The site on this IS3 family transposase posed a mixed chemical problem: a binder had to accommodate acidic, basic and hydrophobic side chains lying close together on helices, loops and a strand.

Target sequence: GTIGKVARNILKRRFNTDRPFQKVVTDITEFKLFDGTKAYLSPFMDLYSLEILSYRISKRPTIDIVIEPLNELLTMRPQLFYRMTIHSDQGWHYQNRNYIESLKEHDVFQSMSRKGNCLDNASMENFFGLLKQEMYYGQSFETFQELEQSIHKYINFYNNTRIKAKLKGLSPKQYRKQTFKIVY

Starting nanobody: EVQLVESGGGVVQPGGSLRLSCAASGFTFSKHLMYWYRQAAGIERELIASITKKGYALYVKSVKGRFTISRDNSENTMYLQMNSLRAEDTGLYYCATYEPLGSSYEISYHWGQGTLVTVSS

Computed backbone of the complex, before any changes:
């Protein structure tokens, strides 16, 4: 391939936001099935509500694992009065020309962490930690479909039912919806 | 001044087709991301399709495979071909775009007046 492109760190450690869909983070984590094969989860998280807005689960870490949930995110967002920024690490998925062009074509700002700095994506790492502690560790998954169903159930619970003190006792989706304005 | 004028709405039976048009003026159409939204009675206006400057289209699940968005930059016109129409497609259809509001981070939307699509037997 061609030389990958690293976007500026537009967030500059300013990960707080008072606006839904303004700052989004994404990352990929992996899981092992019983037979030792791997599966991958690629979510996009709203930093206002901590909601998982879109995600893809796949056995193969191809570029589609980031393109497909990006497309879903772009079709689900409401009318906004500001451009979205999507933040990631410097992984090869996010340096891919198709991913970068999709962001540019949709007027979405791209932001990347500094090389090797995992602290810039703390909200996503906390989500992966919760997911693995509450759904994955201490269990075995024989098939991809079993793992996939468990991840779908967990994300549904996380978004809709799991309340958080940081969100004033609301779930991520409840918190996002309470503050969203719709302008016609 | 930005103007967007939708046309092509009407009454059609389930399974039928309509082609909507959005005539644009007052801005450089070829440099703008364009949208179709719809609004059913009592429901929030919802995005249904978008088309980028280079013509790449995205669709929400409820219309994917049935609707096709396209643009003709030489005529400053965006289209929505709607096939296999269903009762739930009934609503007021708007085209939209946005422009920066003093900076590249803040934006404001421009809307057409809407064209009514009614799907009923």
């Amino acid at each position: 391939g061609t030389i990958g492109k690293v976007a500026r760190n537009i967030l500059k450690r300013r990960f707080n936001t008072d606006r839904p869909f303004q700052k989004v983070v994404t990352d990929i984590t992996e899981f092992k099935l019983f037979d030792g094969t791997k599966a991958y989860l690629s979510p996009f998280m709203d930093l206002y509500s901590l909601e998982i807005l879109s995600y893809r689960i796949s056995k193969r870490p191809t570029i589609d694992i980031v393109i497909e949930p990006l497309n879903e995110l772009l079709t689900m967002r409401p009318q906004l009065f500001y451009r979205m920024t999507i933040h990631s690490d410097q992984g090869w998925h996010y340096q891919n020309r198709n991913y970068i062009e999709s962001l540019k074509e949709h007027d979405v700002f791209q932001s990347m962490s500094r090389k090797g700095n995992c602290l810039d994506n703390a909200s996503m790492e906390n989500f992966f930690g919760l997911l693995k502690q509450e759904m994955y560790y201490g269990q075995s998954f024989e098939t991809f479909q079993e793992l996939e169903q468990s991840i779908h159930k967990y994300i549904n619970f996380y978004n809709n039912t799991r309340i958080k003190a940081k969100l004033k006792g609301l779930s991520p989706k409840q918190y996002r919806k309470q503050t969203f304005k719709i302008v016609y | 001044e930005v103007q967007l004028v939708e046309s092509g709405g009407g009454v059609v039976q389930p399974g039928g087709s309509l082609r909507l048009s959005c005539a644009a003026s007052g801005f450089t159409f070829s440099k703008h991301l364009m949208y179709w939204y719809r609004q059913a009675a009592g429901i929030e206006r919802e995005l249904i399709a978008s088309i980028t400057k280079k013509g790449y289209a995205l669709y929400v699940k409820s219309v994917k495979g049935r609707f096709t968005i396209s643009r003709d930059n030489s005529e400053n016109t965006m289209y929505l071909q709607m096939n296999s129409l269903r009762a739930e497609d009934t609503g007021l259809y708007y085209c939209a775009t946005y422009e920066p509001l003093g900076s590249s981070y803040e934006i404001s939307y421009h809307w057409g007046q809407g064209t009514l699509v009614t799907v009923s037997s």

All structures and binding outcomes described here were computed by a predictive model, and none was measured. Residues are numbered sequentially along each chain, without an antibody numbering scheme.

At the start, the nanobody's second binding loop, CDR2, lay against helical target residues including N71, T75, E105 and H106. Its CDR3 ran along the target loop from Q79 to R83 and also reached target D107 and F109. Each round introduced mutations into the template, meaning the best nanobody so far.

## Round 1: T52R + Y59S + I107Y

Binder T52 hydrogen-bonded to target E105 and rested against H106, Y59 grazed target T75, and I107 lay along target L80 to R83. With all three replaced, the design ranked far worse. No reliable binding pose emerged, so the loss could not be traced to one mutation.

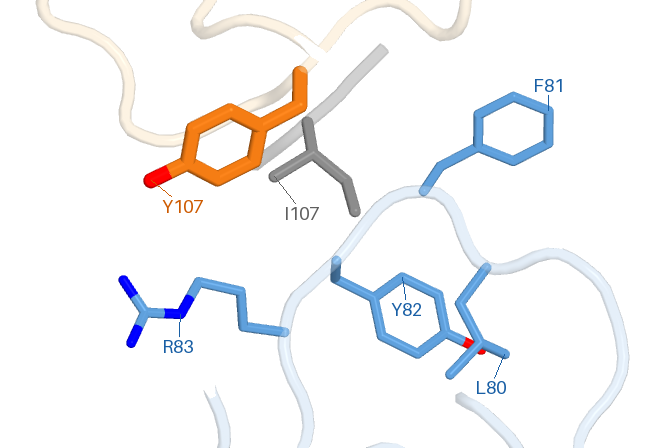
I107Y overlaid on the template's pose, with the old side chain gray, the new one orange and target L80, F81, Y82 and R83 blue. These views use one predicted model apiece and draw its polar contacts as dashes; the discussion ignores those that don't recur across predictions.

## Round 2: L33F + L58I + Y105A

Binder L33 and L58 both touched target H106, with L58 also covering target N71, L74 and T75, while Y105 leaned on target F109. Predicted affinity was far lower after the substitutions. The variant could not be placed with confidence, leaving the cause open.

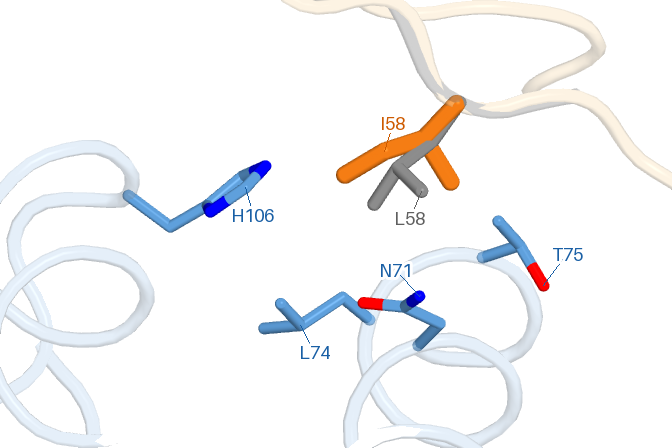
L58I overlaid on the template's pose, among target N71, L74, T75 and H106.

## Round 3: S104G + Y105R + I107L

Binder S104 only brushed target R83 and F109, whereas Y105 and I107 formed backbone-to-backbone hydrogen bonds with target R83 and F81, respectively. The combination was predicted to strengthen binding and became the template.

Both backbone bonds survived. L107 gave up contact with target L80, while binder Y109 gained a hydrogen bond to that residue's backbone and contact with target F81. CDR3 may have settled more favorably along the loop, although no single mutation could be credited.

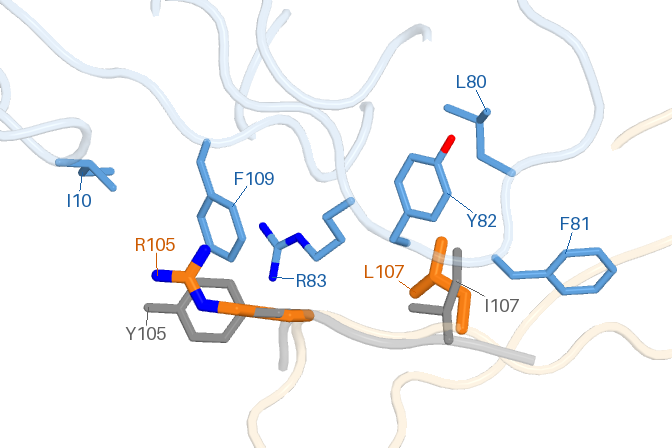
I107L and Y105R beside target L80 to R83 and F109.

## Round 4: G104Y + R105K + L107I

The same three positions changed again: G104 at the fringe of the interface, R105 against target F109, and L107 against target F81 to R83. This variant ranked far worse and had no dependable pose. Tyrosine may have been too bulky at 104, but its effect was not isolated.

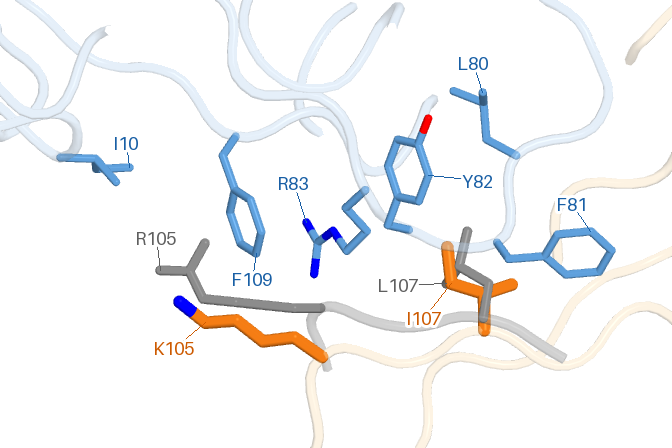
L107I and R105K overlaid on the template's pose, near target L80 to R83 and F109.

## Round 5: L33D + L58T + G104A

The two binder leucines touching target H106 became polar, and the peripheral G104 gained a methyl group. These mutations were predicted to impair binding severely. Lost hydrophobic contact was a plausible reason, though no trustworthy complex was available to support it.

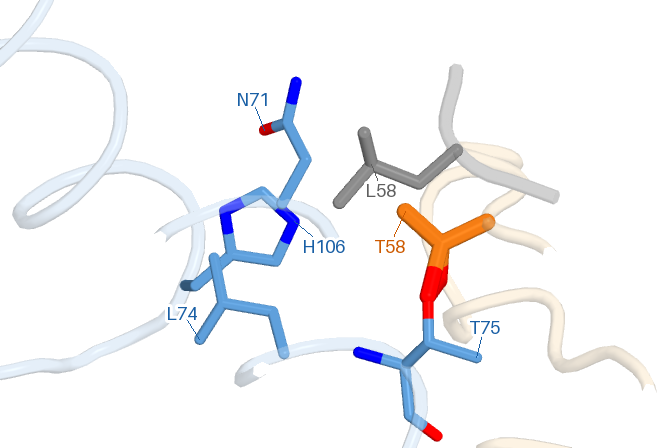
L58T with target N71, L74, T75 and H106.

## Round 6: S50R

Binder S50 made only glancing contact with target H106. Arginine here gave a far lower predicted affinity, and the pose became uncertain. The long, charged side chain probably could not be accommodated where the small serine had been.

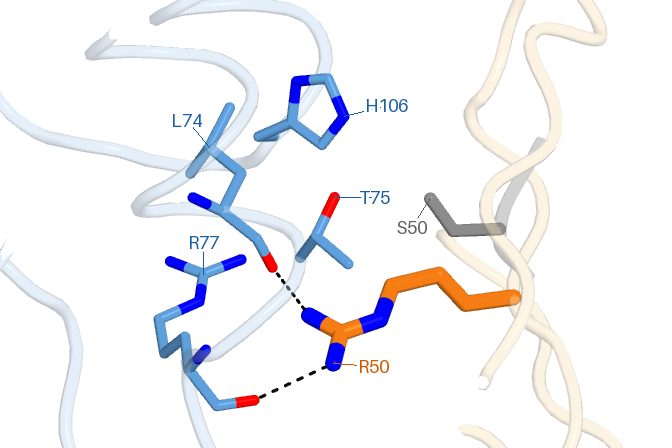
S50R near target L74, T75, R77 and H106.

## Round 7: L33I + K54S + E106L

In the template, L33 touched target H106, K54 formed a salt bridge with target E101 and contacted E105, and E106 skimmed target F81 and Y82. The triple mutant ranked worse.

I33 barely reached the target, and L106 remained marginal. S54 hydrogen-bonded to target E105, but the salt bridge was gone, as was a backbone bond from binder K53 to E105. Any of these changes could have contributed.

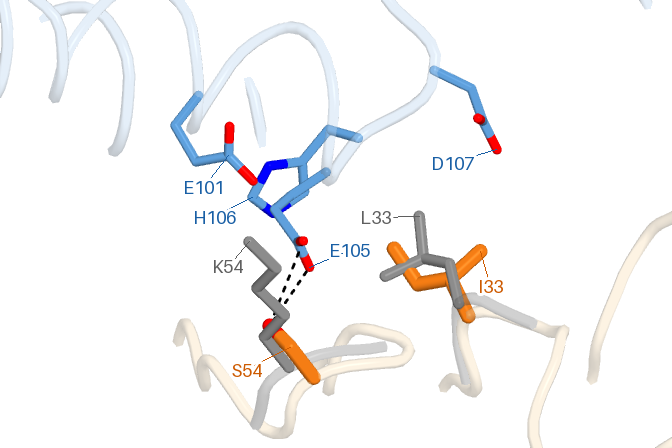
K54S and L33I with target E101, E105, H106 and D107.

## Round 8: K54S + Y109W

Serine again replaced the lysine paired with target E101, and tryptophan replaced Y109, which lay across target Q79, L80 and F81. Predicted affinity was higher, and both mutations were carried forward.

W109 contacted target Q79 and F81 and kept the hydrogen bond to the L80 backbone, as suits a broad ring bearing a donor. S54 bonded to target E105 through both backbone and side chain, and binder Y56 gained a hydrogen bond to target N71. The salt bridge therefore appeared dispensable, although the gain belonged to the pair.

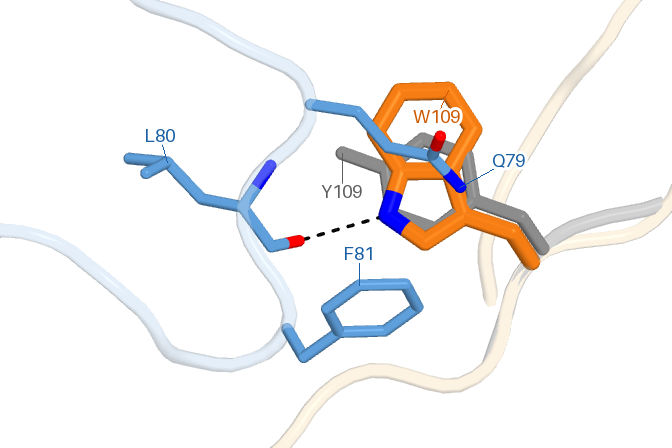
Y109W against target Q79, L80 and F81.

## Round 9: L33T + R105Y + L107Y

These mutations altered L33 beside target H106, R105 beside target F109, and L107 beside target F81 to R83. Together they were predicted to weaken binding greatly. Both tyrosines preserved their predecessors' contacts, but T33 lost H106 and only grazed target E105. That loss offered one explanation, without excluding a cost from tyrosine at 107.

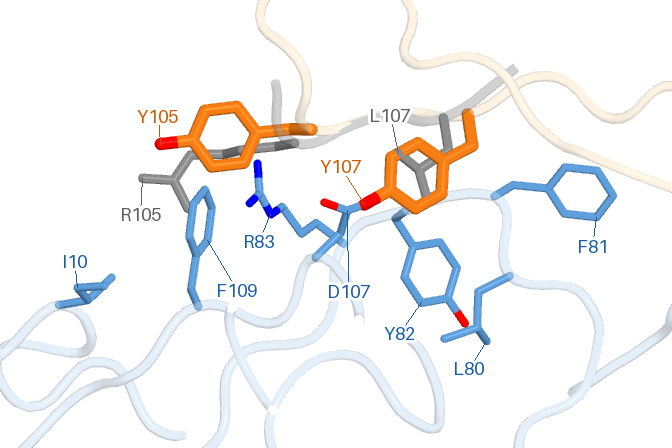
L107Y and R105Y with target L80 to R83, D107 and F109.

## Round 10: Y98N + W109F

Binder Y98 rested on target D107 and hydrogen-bonded to it, while W109 bonded to the backbone of target L80. The double mutant ranked worse. N98 scarcely reached D107, and F109 of the binder, lacking a side-chain donor, retained only contact with target Q79. Lost hydrogen bonding and packing at either position could explain the decline.

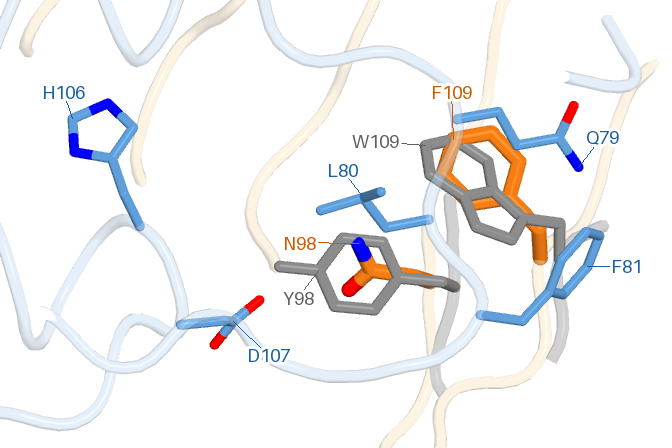
W109F and Y98N with target Q79 to F81, H106 and D107.

## Round 11: Y56A + W109H

Binder Y56 hydrogen-bonded to target N71, and W109 engaged target Q79 to F81. Replacing them left predicted affinity far lower. H109 still contacted the loop and bonded to the target L80 backbone, whereas A56 had no stable partner. This pointed to the missing tyrosine, though histidine's smaller ring may also have mattered.

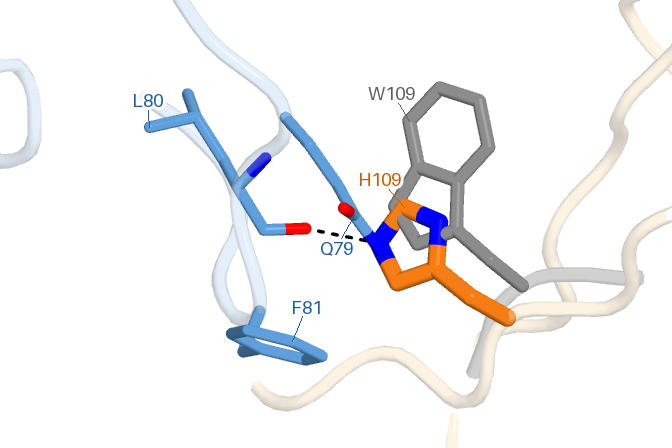
W109H beside target Q79, L80 and F81.

## Round 12: S54H + Y98K

Both original residues hydrogen-bonded to target carboxylates, S54 to E105 and Y98 to D107. The pair of mutations was predicted to impair binding. H54 maintained a bond to E105, but K98 touched D107 without one and brought its positive charge near target R77, suggesting repulsion.

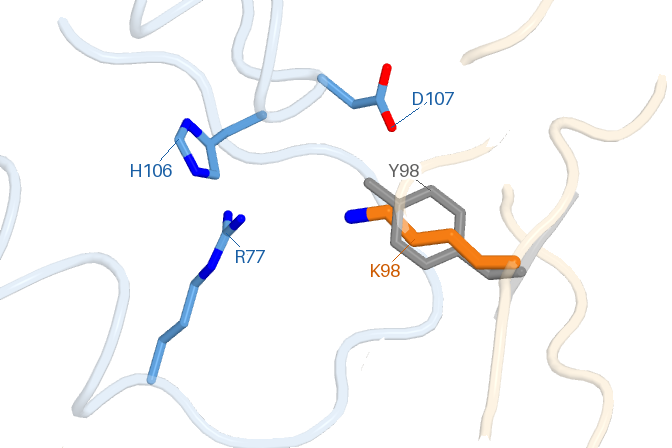
Y98K among target R77, H106 and D107.

## Round 13: L33I + R105D

L33, against target H106, became its isomer, and R105, against target F109, reversed charge. The ranking was essentially unchanged, so the template stayed. I33 held its contact with H106 this time, and D105 lost F109 but kept the backbone bond to target R83. Position 105 thus seemed to act mainly through its backbone.

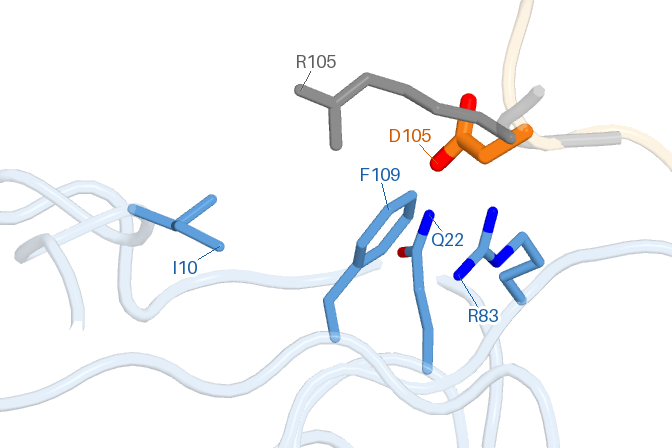
R105D with target I10, Q22, R83 and F109.

## Round 14: Y98R

The tyrosine bonded to target D107 was now mutated alone, to arginine. The design ranked far worse. R98 formed a salt bridge with D107 but also approached target R77. The new ion pair apparently could not repay the neighboring like charge and the loss of the ring's packing.

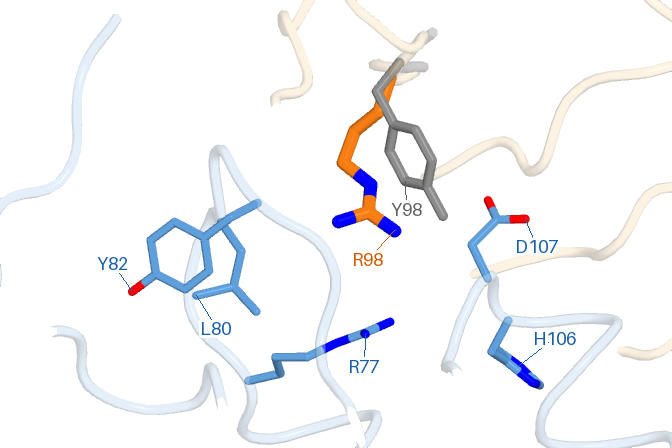
Y98R with target R77, L80, Y82, H106 and D107.

## Round 15: P100I

Binder P100, in CDR3, had no persistent contact with the target. Isoleucine there was predicted to improve binding and entered the template.

I100 nestled against target R83 and D107, and the backbone of binder G104 gained a hydrogen bond to R83. Even charged residues offer nonpolar carbons for packing, which probably helped, and removing proline's constraint may also have let the loop adjust.

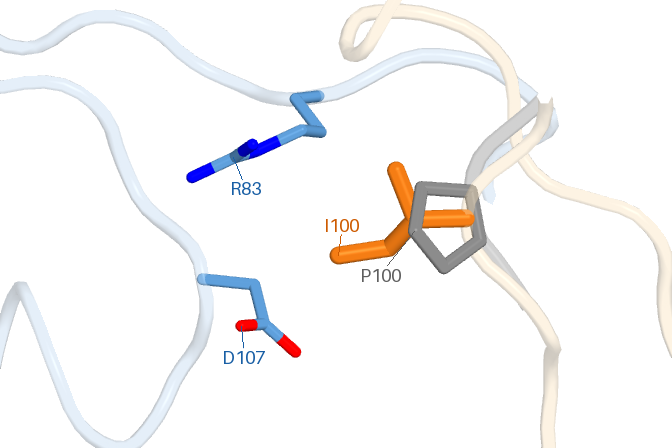
P100I beside target R83 and D107.

## Round 16: L33Y + R105W + L107W

Large aromatics replaced L33 at target H106, R105 at target F109, and L107 at target F81 to R83. Predicted affinity was far lower, and no convincing pose was found. Crowding was possible, but could not be assigned to any one position.

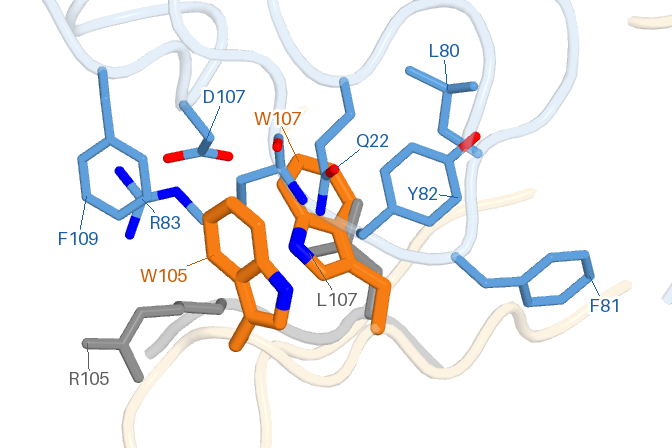
R105W and L107W overlaid on the template's pose, near target L80 to R83, D107 and F109.

## Round 17: R105Y + L107F

Binder R105 and L107, paired through their backbones with target R83 and F81, became tyrosine and phenylalanine. The variant ranked about level with the template, which was retained. Both backbone bonds and the side-chain contacts persisted. These rings were evidently tolerated, suggesting that the loss in round 9 arose from L33T or the extra hydroxyl at 107.

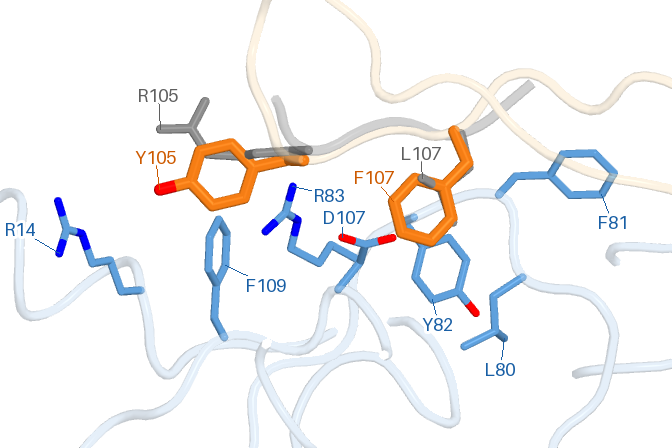
L107F and R105Y with target L80 to R83, D107 and F109.

## The resulting design

The best design was the template from round 15, which carried K54S + P100I + S104G + Y105R + I107L + Y109W. It ranked far better than the starting nanobody, and its interface was predicted with confidence.

Final sequence: EVQLVESGGGVVQPGGSLRLSCAASGFTFSKHLMYWYRQAAGIERELIASITKSGYALYVKSVKGRFTISRDNSENTMYLQMNSLRAEDTGLYYCATYEILGSGRELSWHWGQGTLVTVSS

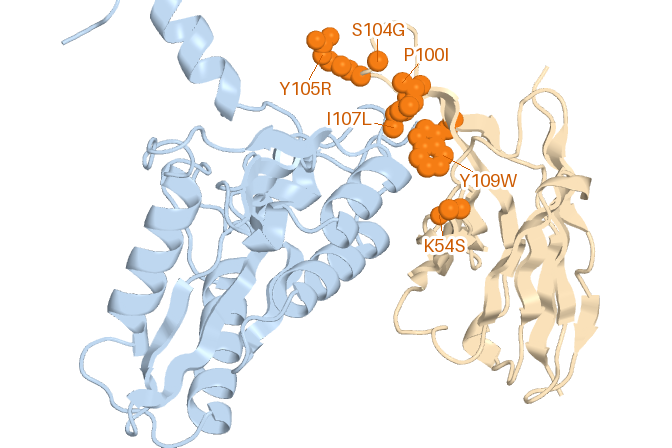
The final complex, with the target pale blue, the binder pale orange and side chains that differ from the start as orange spheres.

The predictions favored a CDR3 joined backbone to backbone with target R83 and F81 through binder positions 105 and 107. Position 105 accepted arginine, aspartate or tyrosine, and leucine or phenylalanine suited 107. Around them, the best design had isoleucine at 100 to cover target R83 and D107, and an aromatic hydrogen-bond donor at 109 to reach the target L80 backbone. Tyrosine was preferred at 98, where target R77 appeared to make positive charge a poor way to engage D107.

Against the helices, the predictions favored aliphatic binder residues at 33 and 58 around target H106, small hydroxyl-bearing residues at 52 and 54 for target E105, and tyrosine at 56 for target N71, although this evidence came from combined mutations. They argued most directly against arginine at 50 or 98, and more tentatively against polar or aromatic residues at 33, tyrosine or tryptophan at 107, and replacing glycine at 104.